Researcher: The target is an FeS assembly protein from Entomoplasmatales: MFNKADKIQLRQIIMEHYTEPENKGLIKNEKAIIKFQDSPTCSDEINVQLLIENNKIINARFDGNACAISTASTDILSSKLINLTLSEAEEQLVNYYNMIAGNDYNEQILDELIAFWEINKQGNRINCALLGADGFRKILKGEE

The starting nanobody, numbered sequentially along its chain, is: EVQLVESGGGLVQAGGSLRLSCVASGISLKDGLLAWYRQPPGNERDWVATIIDDSTSYADSVKGRFTVSRDNAKNTLYLQMNSLEPEDTATYYCWDVRHNIWGQGTLVTVSS

Predicted starting complex, target first:
Amino acid sequence: MFNKADKIQLRQIIMEHYTEPENKGLIKNEKAIIKFQDSPTCSDEINVQLLIENNKIINARFDGNACAISTASTDILSSKLINLTLSEAEEQLVNYYNMIAGNDYNEQILDELIAFWEINKQGNRINCALLGADGFRKILKGEE
Amino acid sequence: EVQLVESGGGLVQAGGSLRLSCVASGISLKDGLLAWYRQPPGNERDWVATIIDDSTSYADSVKGRFTVSRDNAKNTLYLQMNSLEPEDTATYYCWDVRHNIWGQGTLVTVSS
């Protein structure tokens, strides 16, 4: 459990995932679904990718040119989504959205995503923190 | 031009009801991450309710009394407020979280 009050720890989480992302680089797989994400409020441009088999996320990847907030949040989310069912992935994303919006949320399932718990106090950074999440959500909503 | 405009505020007796509306122009509220906040006199803005698609969340102080909903055809976010109490007195704001756009607010005054 990460300590929300430890600002040094939270910044370190962001920088580690920015400089050494675990899930950056798209895979070549015809079954994988890719969604492009950009934003008029930040100059980031990324692609997010999910490989879904039998109602489970087998792999989650991303690539592109993005700031530390977009890169780190997308990388951490990618790791959290792998091996989840589509329903579990939706629950993870909704919980993350609740945190970003300043709502009540389940802190226990956020793990490293807690690094973004105060991002809503930096209004022009909100879109950066949601860029990857929105892309993954668009893929999930298109799965029928 | 992108705008959110709240309406429906006013003076109401304790125990009464109001429905607030937030009409969007220049952006679509479909699939949005949308919230209601309120600012009591002399205080900071407090979270009230959030809607994400069909999923809703509420502050403990309003659970069971307030309902957030969205009408995509009218591009409008609603807050139905029942069993109002004097502590609900505040200016109510709608917020499009992803675009970081706030409305100008609508005043609700609940008298005892």

Where does it sit?

Modeller: On a mostly helical face. Binder L33, I52, W95 and V97 cover target Y97 and A101, while binder W47 and T50 hydrogen-bond to the target's loop residue N103. Target D134 and R137 offer charges nearby. The structures and binding changes are all computed, not measured in the lab.

Researcher: What about R to H at position 98? This CDR3 arginine touches target L130 and forms a salt bridge with D134.

Modeller: Predicted binding is improved, and this mutant becomes the template. Histidine packs against both residues and hydrogen-bonds to D134. Elsewhere, binder D31's backbone gains a hydrogen bond to target R137, and binder S57 gains one to target N98. The shorter side chain may let the surfaces settle closer.

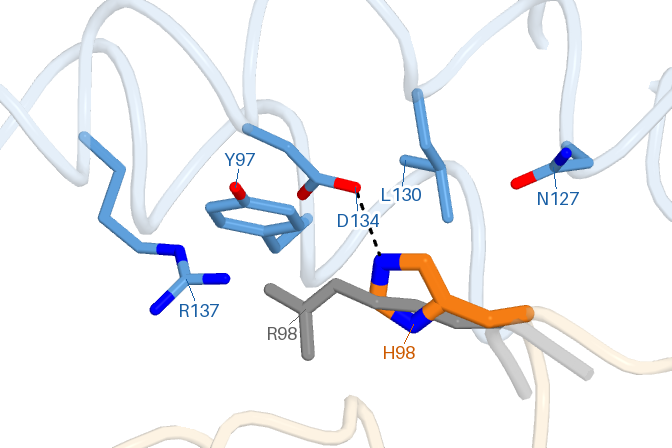
R to H at position 98 near target L130 and D134, with the old side chain gray, the new one orange and target residues blue. Only one of the repeated predictions is pictured each time, with dashes for its possible hydrogen bonds; some don't hold up in repeat predictions, and the text doesn't count them.

Researcher: And D to E at position 53 in CDR2, where aspartate pairs with target R137 and K141?

Modeller: It scores far below the template, with no reliable pose. The charge is preserved, so the extra methylene probably misplaces the carboxylate, perhaps toward the target's nearby E143.

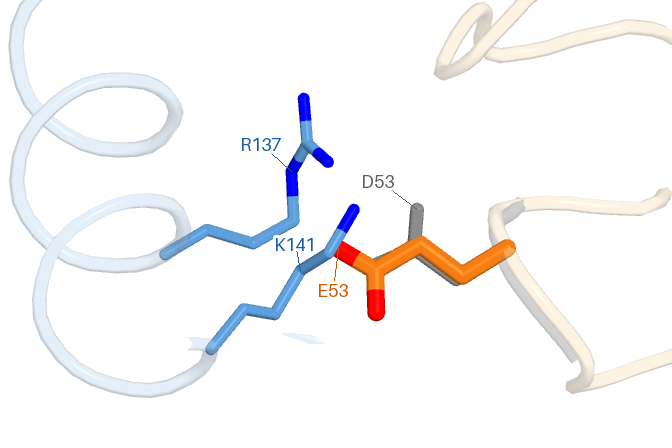
D to E at position 53, overlaid on the earlier pose beside target R137 and K141.

Researcher: Binder N100 lies against target G123 and I126. What does N to L at position 100 do?

Modeller: Predicted binding is sharply reduced, and the nanobody finds no convincing placement. Leucine could suit an isoleucine neighbour, but this spot may need the polar, flat amide.

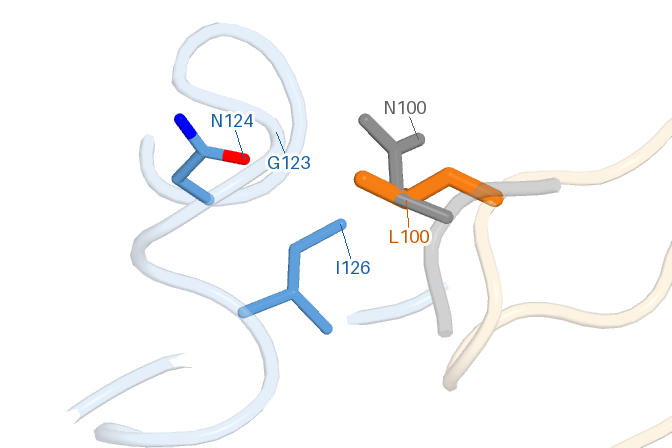
N to L at position 100, near target G123 and I126.

Researcher: Take T to P at position 50, where threonine hydrogen-bonds to target N103.

Modeller: That ranks far worse, and the binding mode is uncertain. Proline lacks both the hydroxyl and a backbone NH, so it probably forfeits the bond and distorts the strand.

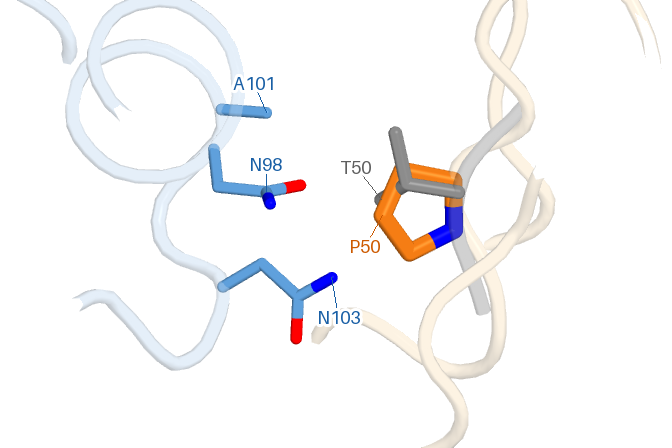
T to P at position 50, near target A101 and N103.

Researcher: How about S to F at position 55? That CDR2 serine only grazes target V94.

Modeller: The mutant is predicted to bind more tightly and takes over as template. The ring rests on target V94 and E90, probably burying surface that serine leaves open.

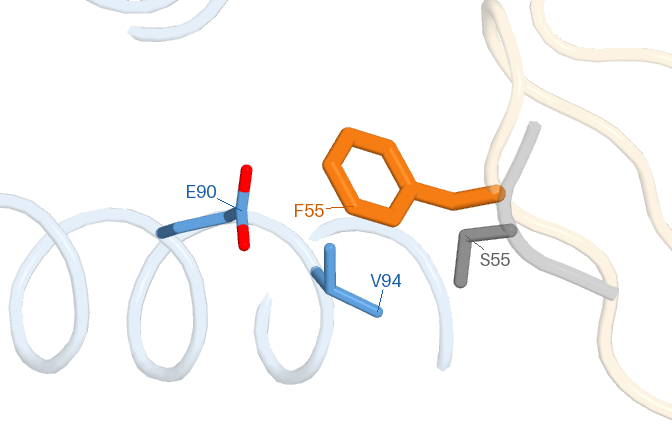
S to F at position 55, beside target E90 and V94.

Researcher: Binder I52 packs against target Y97 and R137. What happens with I to Y at position 52?

Modeller: It is expected to be a much weaker binder. Tyrosine keeps both contacts and adds a hydrogen bond to target D134, but binder D31's backbone loses its bond to R137. The bulkier ring may push that arrangement apart.

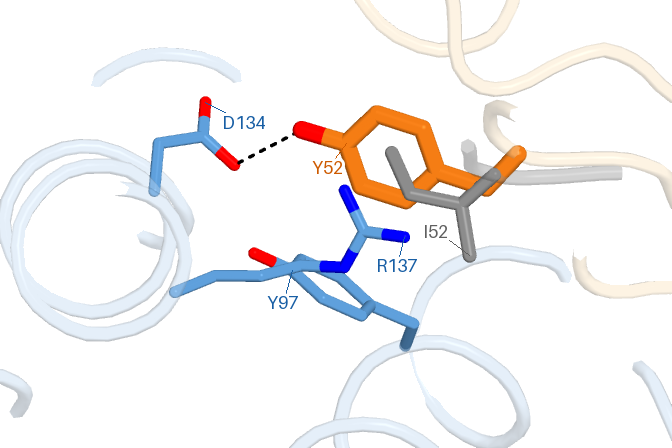
I to Y at position 52, among target Y97, D134 and R137.

Researcher: Consider S to T at position 28 with G to S at position 32. Neither CDR1 residue has a steady contact with the target.

Modeller: The pair scores above the template, and both changes are carried forward. The new residues make no lasting contact either, so contacts don't explain it. They may steady the loop, though neither can be credited alone.

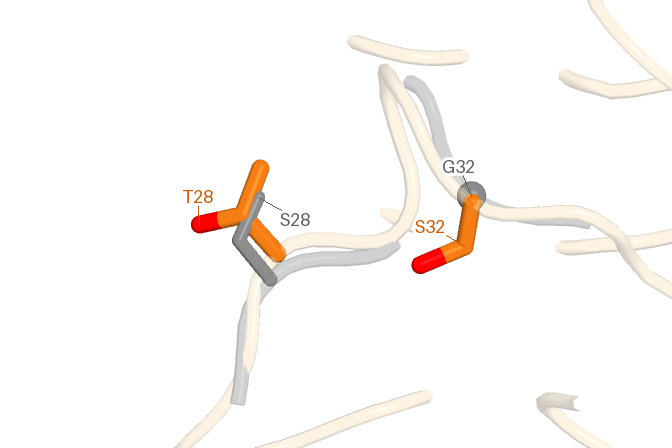
S to T at position 28 and G to S at position 32, with no target residue close enough to draw.

Researcher: What about T to Y at position 50 with D to N at position 53? The old residues engage target N103 and the R137 and K141 pair, respectively.

Modeller: Together they rank far worse. Binder Y50 hydrogen-bonds to target N98 and the V94 backbone, while binder N53 turns to target E143. Binder D54 and F55 gain contacts, but both salt bridges go, along with the bonds from position 50 to target N103 and from binder D31 to target R137. The new contacts apparently cannot replace these, and either change could be responsible.

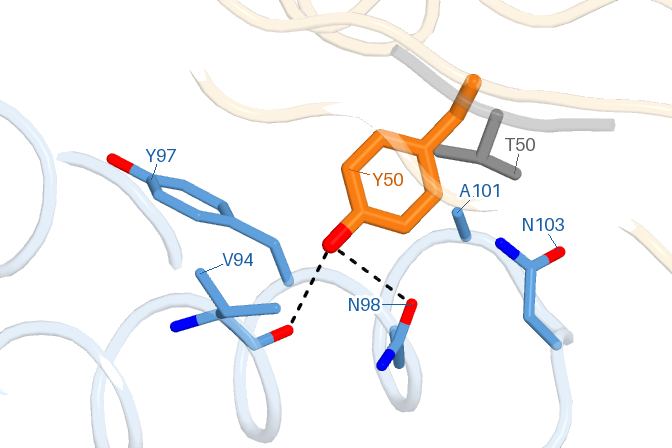
T to Y at position 50, near target V94, Y97, N98 and N103.

Researcher: And I to Q at position 52, the isoleucine against target Y97 and R137?

Modeller: Predicted binding is greatly reduced, with no dependable pose. A polar amide is probably a poor substitute for hydrocarbon against that aromatic ring.

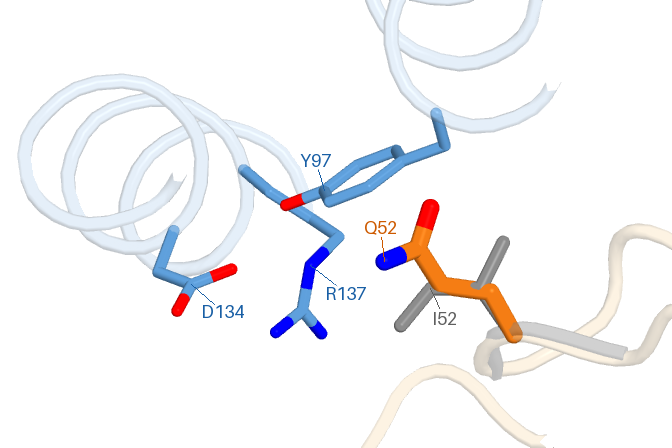
I to Q at position 52, overlaid on the earlier pose near target Y97 and R137.

Researcher: Take D to S at position 31 with H to N at position 98. Binder D31 bonds to target R137 through its backbone and sits near the like-charged E143; binder H98 contacts target L130 and D134.

Modeller: This mutant scores below the template. Both hydrogen bonds survive, but binder N98 lacks histidine's packing, and binder V97 loses target I126. That thinner packing may outweigh any relief from removing D31's charge, although the two effects cannot be separated.

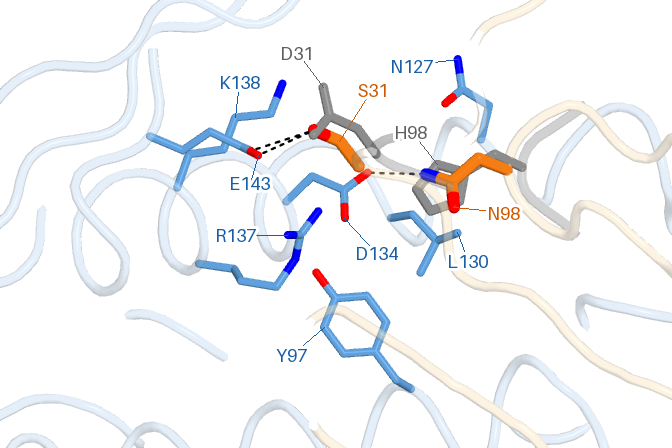
H to N at position 98 and D to S at position 31, with target L130, D134, R137 and E143.

Researcher: What does I to R at position 52 do to that contact with target Y97 and R137?

Modeller: It ranks far below the template and yields no trustworthy pose. Arginine is long and would bring positive charge beside target R137, so crowding and repulsion are both plausible.

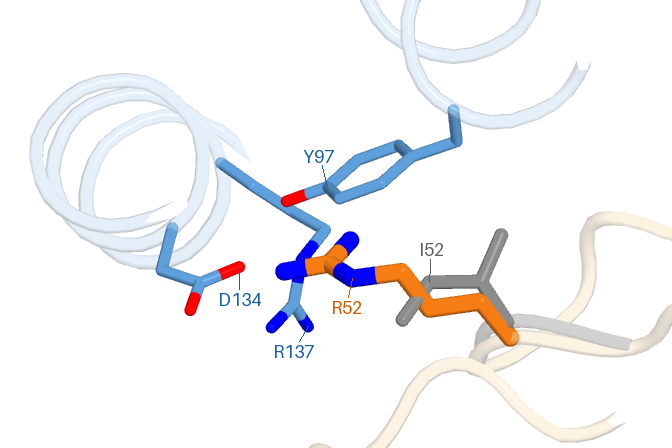
I to R at position 52, overlaid on the earlier pose near target Y97, D134 and R137.

Researcher: Binder L33 in CDR1 covers target Y97 and A101. How does L to I at position 33 fare?

Modeller: It is predicted to bind much more weakly. Isoleucine keeps target Y97 but trades A101 for L130, and binder H98 stops packing against target D134. The two side chains are isomers, so where the chain branches seems to matter.

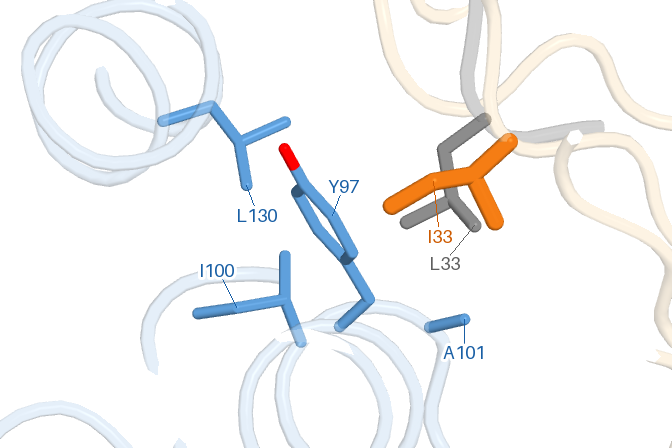
L to I at position 33, near target Y97, A101 and L130.

Researcher: And V to Q at position 97, where the CDR3 valine touches target A101 and I126?

Modeller: Predicted binding is heavily reduced, leaving the pose unresolved. Glutamine probably pushes a longer, polar group into a snug nonpolar patch.

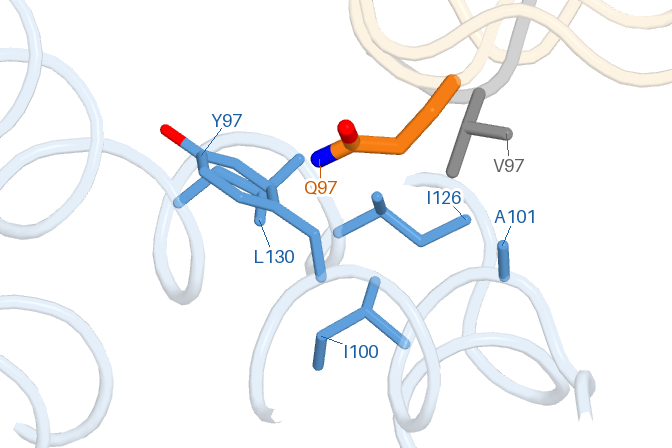
V to Q at position 97, overlaid on the earlier pose near target A101 and I126.

Researcher: What about H to Y at position 98? Histidine packs on target L130 and hydrogen-bonds to D134.

Modeller: The mutant scores far below the template. Tyrosine keeps L130 and reaches target P40 and N127, but abandons D134; binder K30 gains a salt bridge with target E143. Arginine, histidine and asparagine all engage D134, so losing that partner is a likely cost.

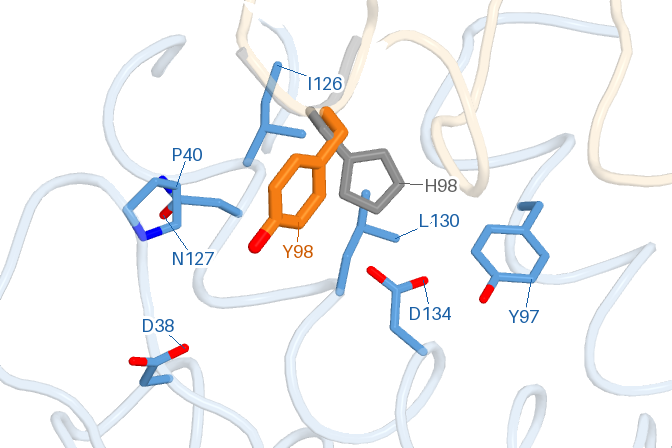
H to Y at position 98, with target P40, N127, L130 and D134.

Researcher: How about I to G at position 52, removing the side chain that meets target Y97 and R137?

Modeller: A much weaker binder is expected, with no settled pose. Glycine presumably leaves a cavity and loosens CDR2. Taken with tyrosine, glutamine and arginine, this suggests the spot needs a mid-sized hydrophobic side chain.

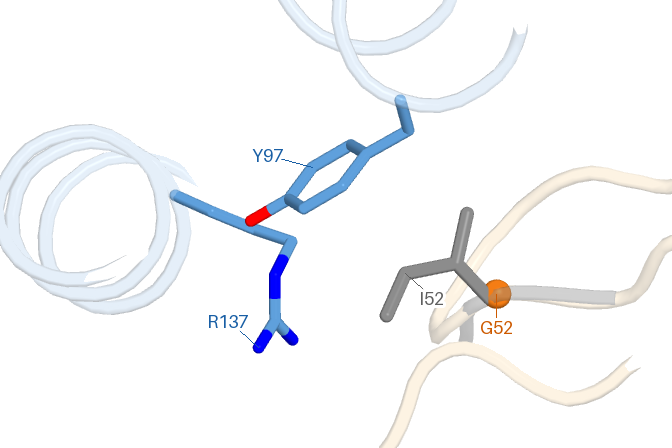
I to G at position 52, overlaid on the earlier pose beside target Y97 and R137.

Researcher: And D to T at position 53, the aspartate bridging target R137 and K141?

Modeller: That ranks worse. Threonine still touches R137 but forms neither salt bridge, and binder D31 loses its backbone bond. Binder D54 picks up target K141 and binder F55 adds packing, which may soften the loss. Given the glutamate result, both charge and length seem important.

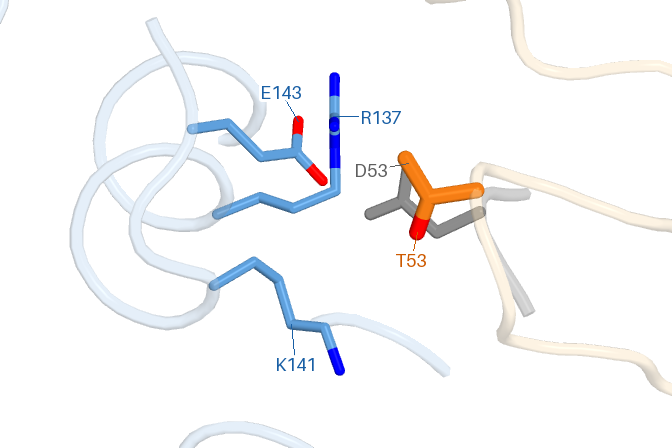
D to T at position 53, near target R137, K141 and E143.

Researcher: Which design comes out best, then?

Modeller: The template carrying T28, S32, F55 and H98. It ranks far better than the start, though its predicted interface is only moderately confident.

Its sequence is: EVQLVESGGGLVQAGGSLRLSCVASGITLKDSLLAWYRQPPGNERDWVATIIDDFTSYADSVKGRFTVSRDNAKNTLYLQMNSLEPEDTATYYCWDVHHNIWGQGTLVTVSS

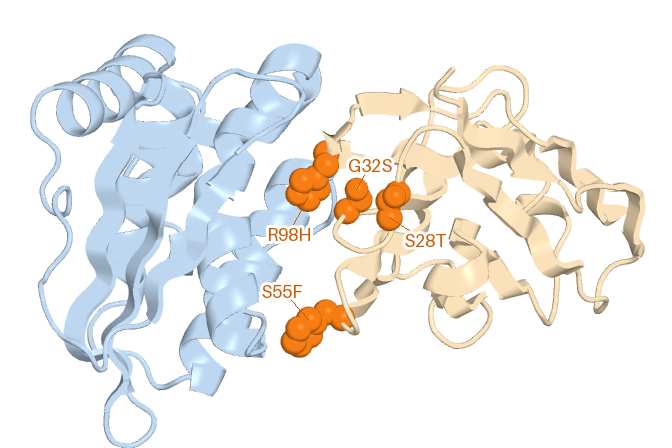
The final complex, with the target pale blue, the binder pale orange and side chains that differ from the start as orange spheres.

Researcher: What does this target want from a binder?

Modeller: The predictions favor closely fitted hydrophobic side chains over target Y97, A101 and I126: binder L33, I52 and V97, alongside W95. Around them, they favor T50 bonding to target N103, a short acid at 53 for target R137 and K141, histidine at 98 for target L130 and D134, and asparagine at 100. A lightly used position such as 55 has room for an aromatic ring against target V94. Avoid reshaping the hydrophobic core or making it polar, and avoid trading established polar contacts for new ones, since even conservative changes can sharply reduce predicted binding.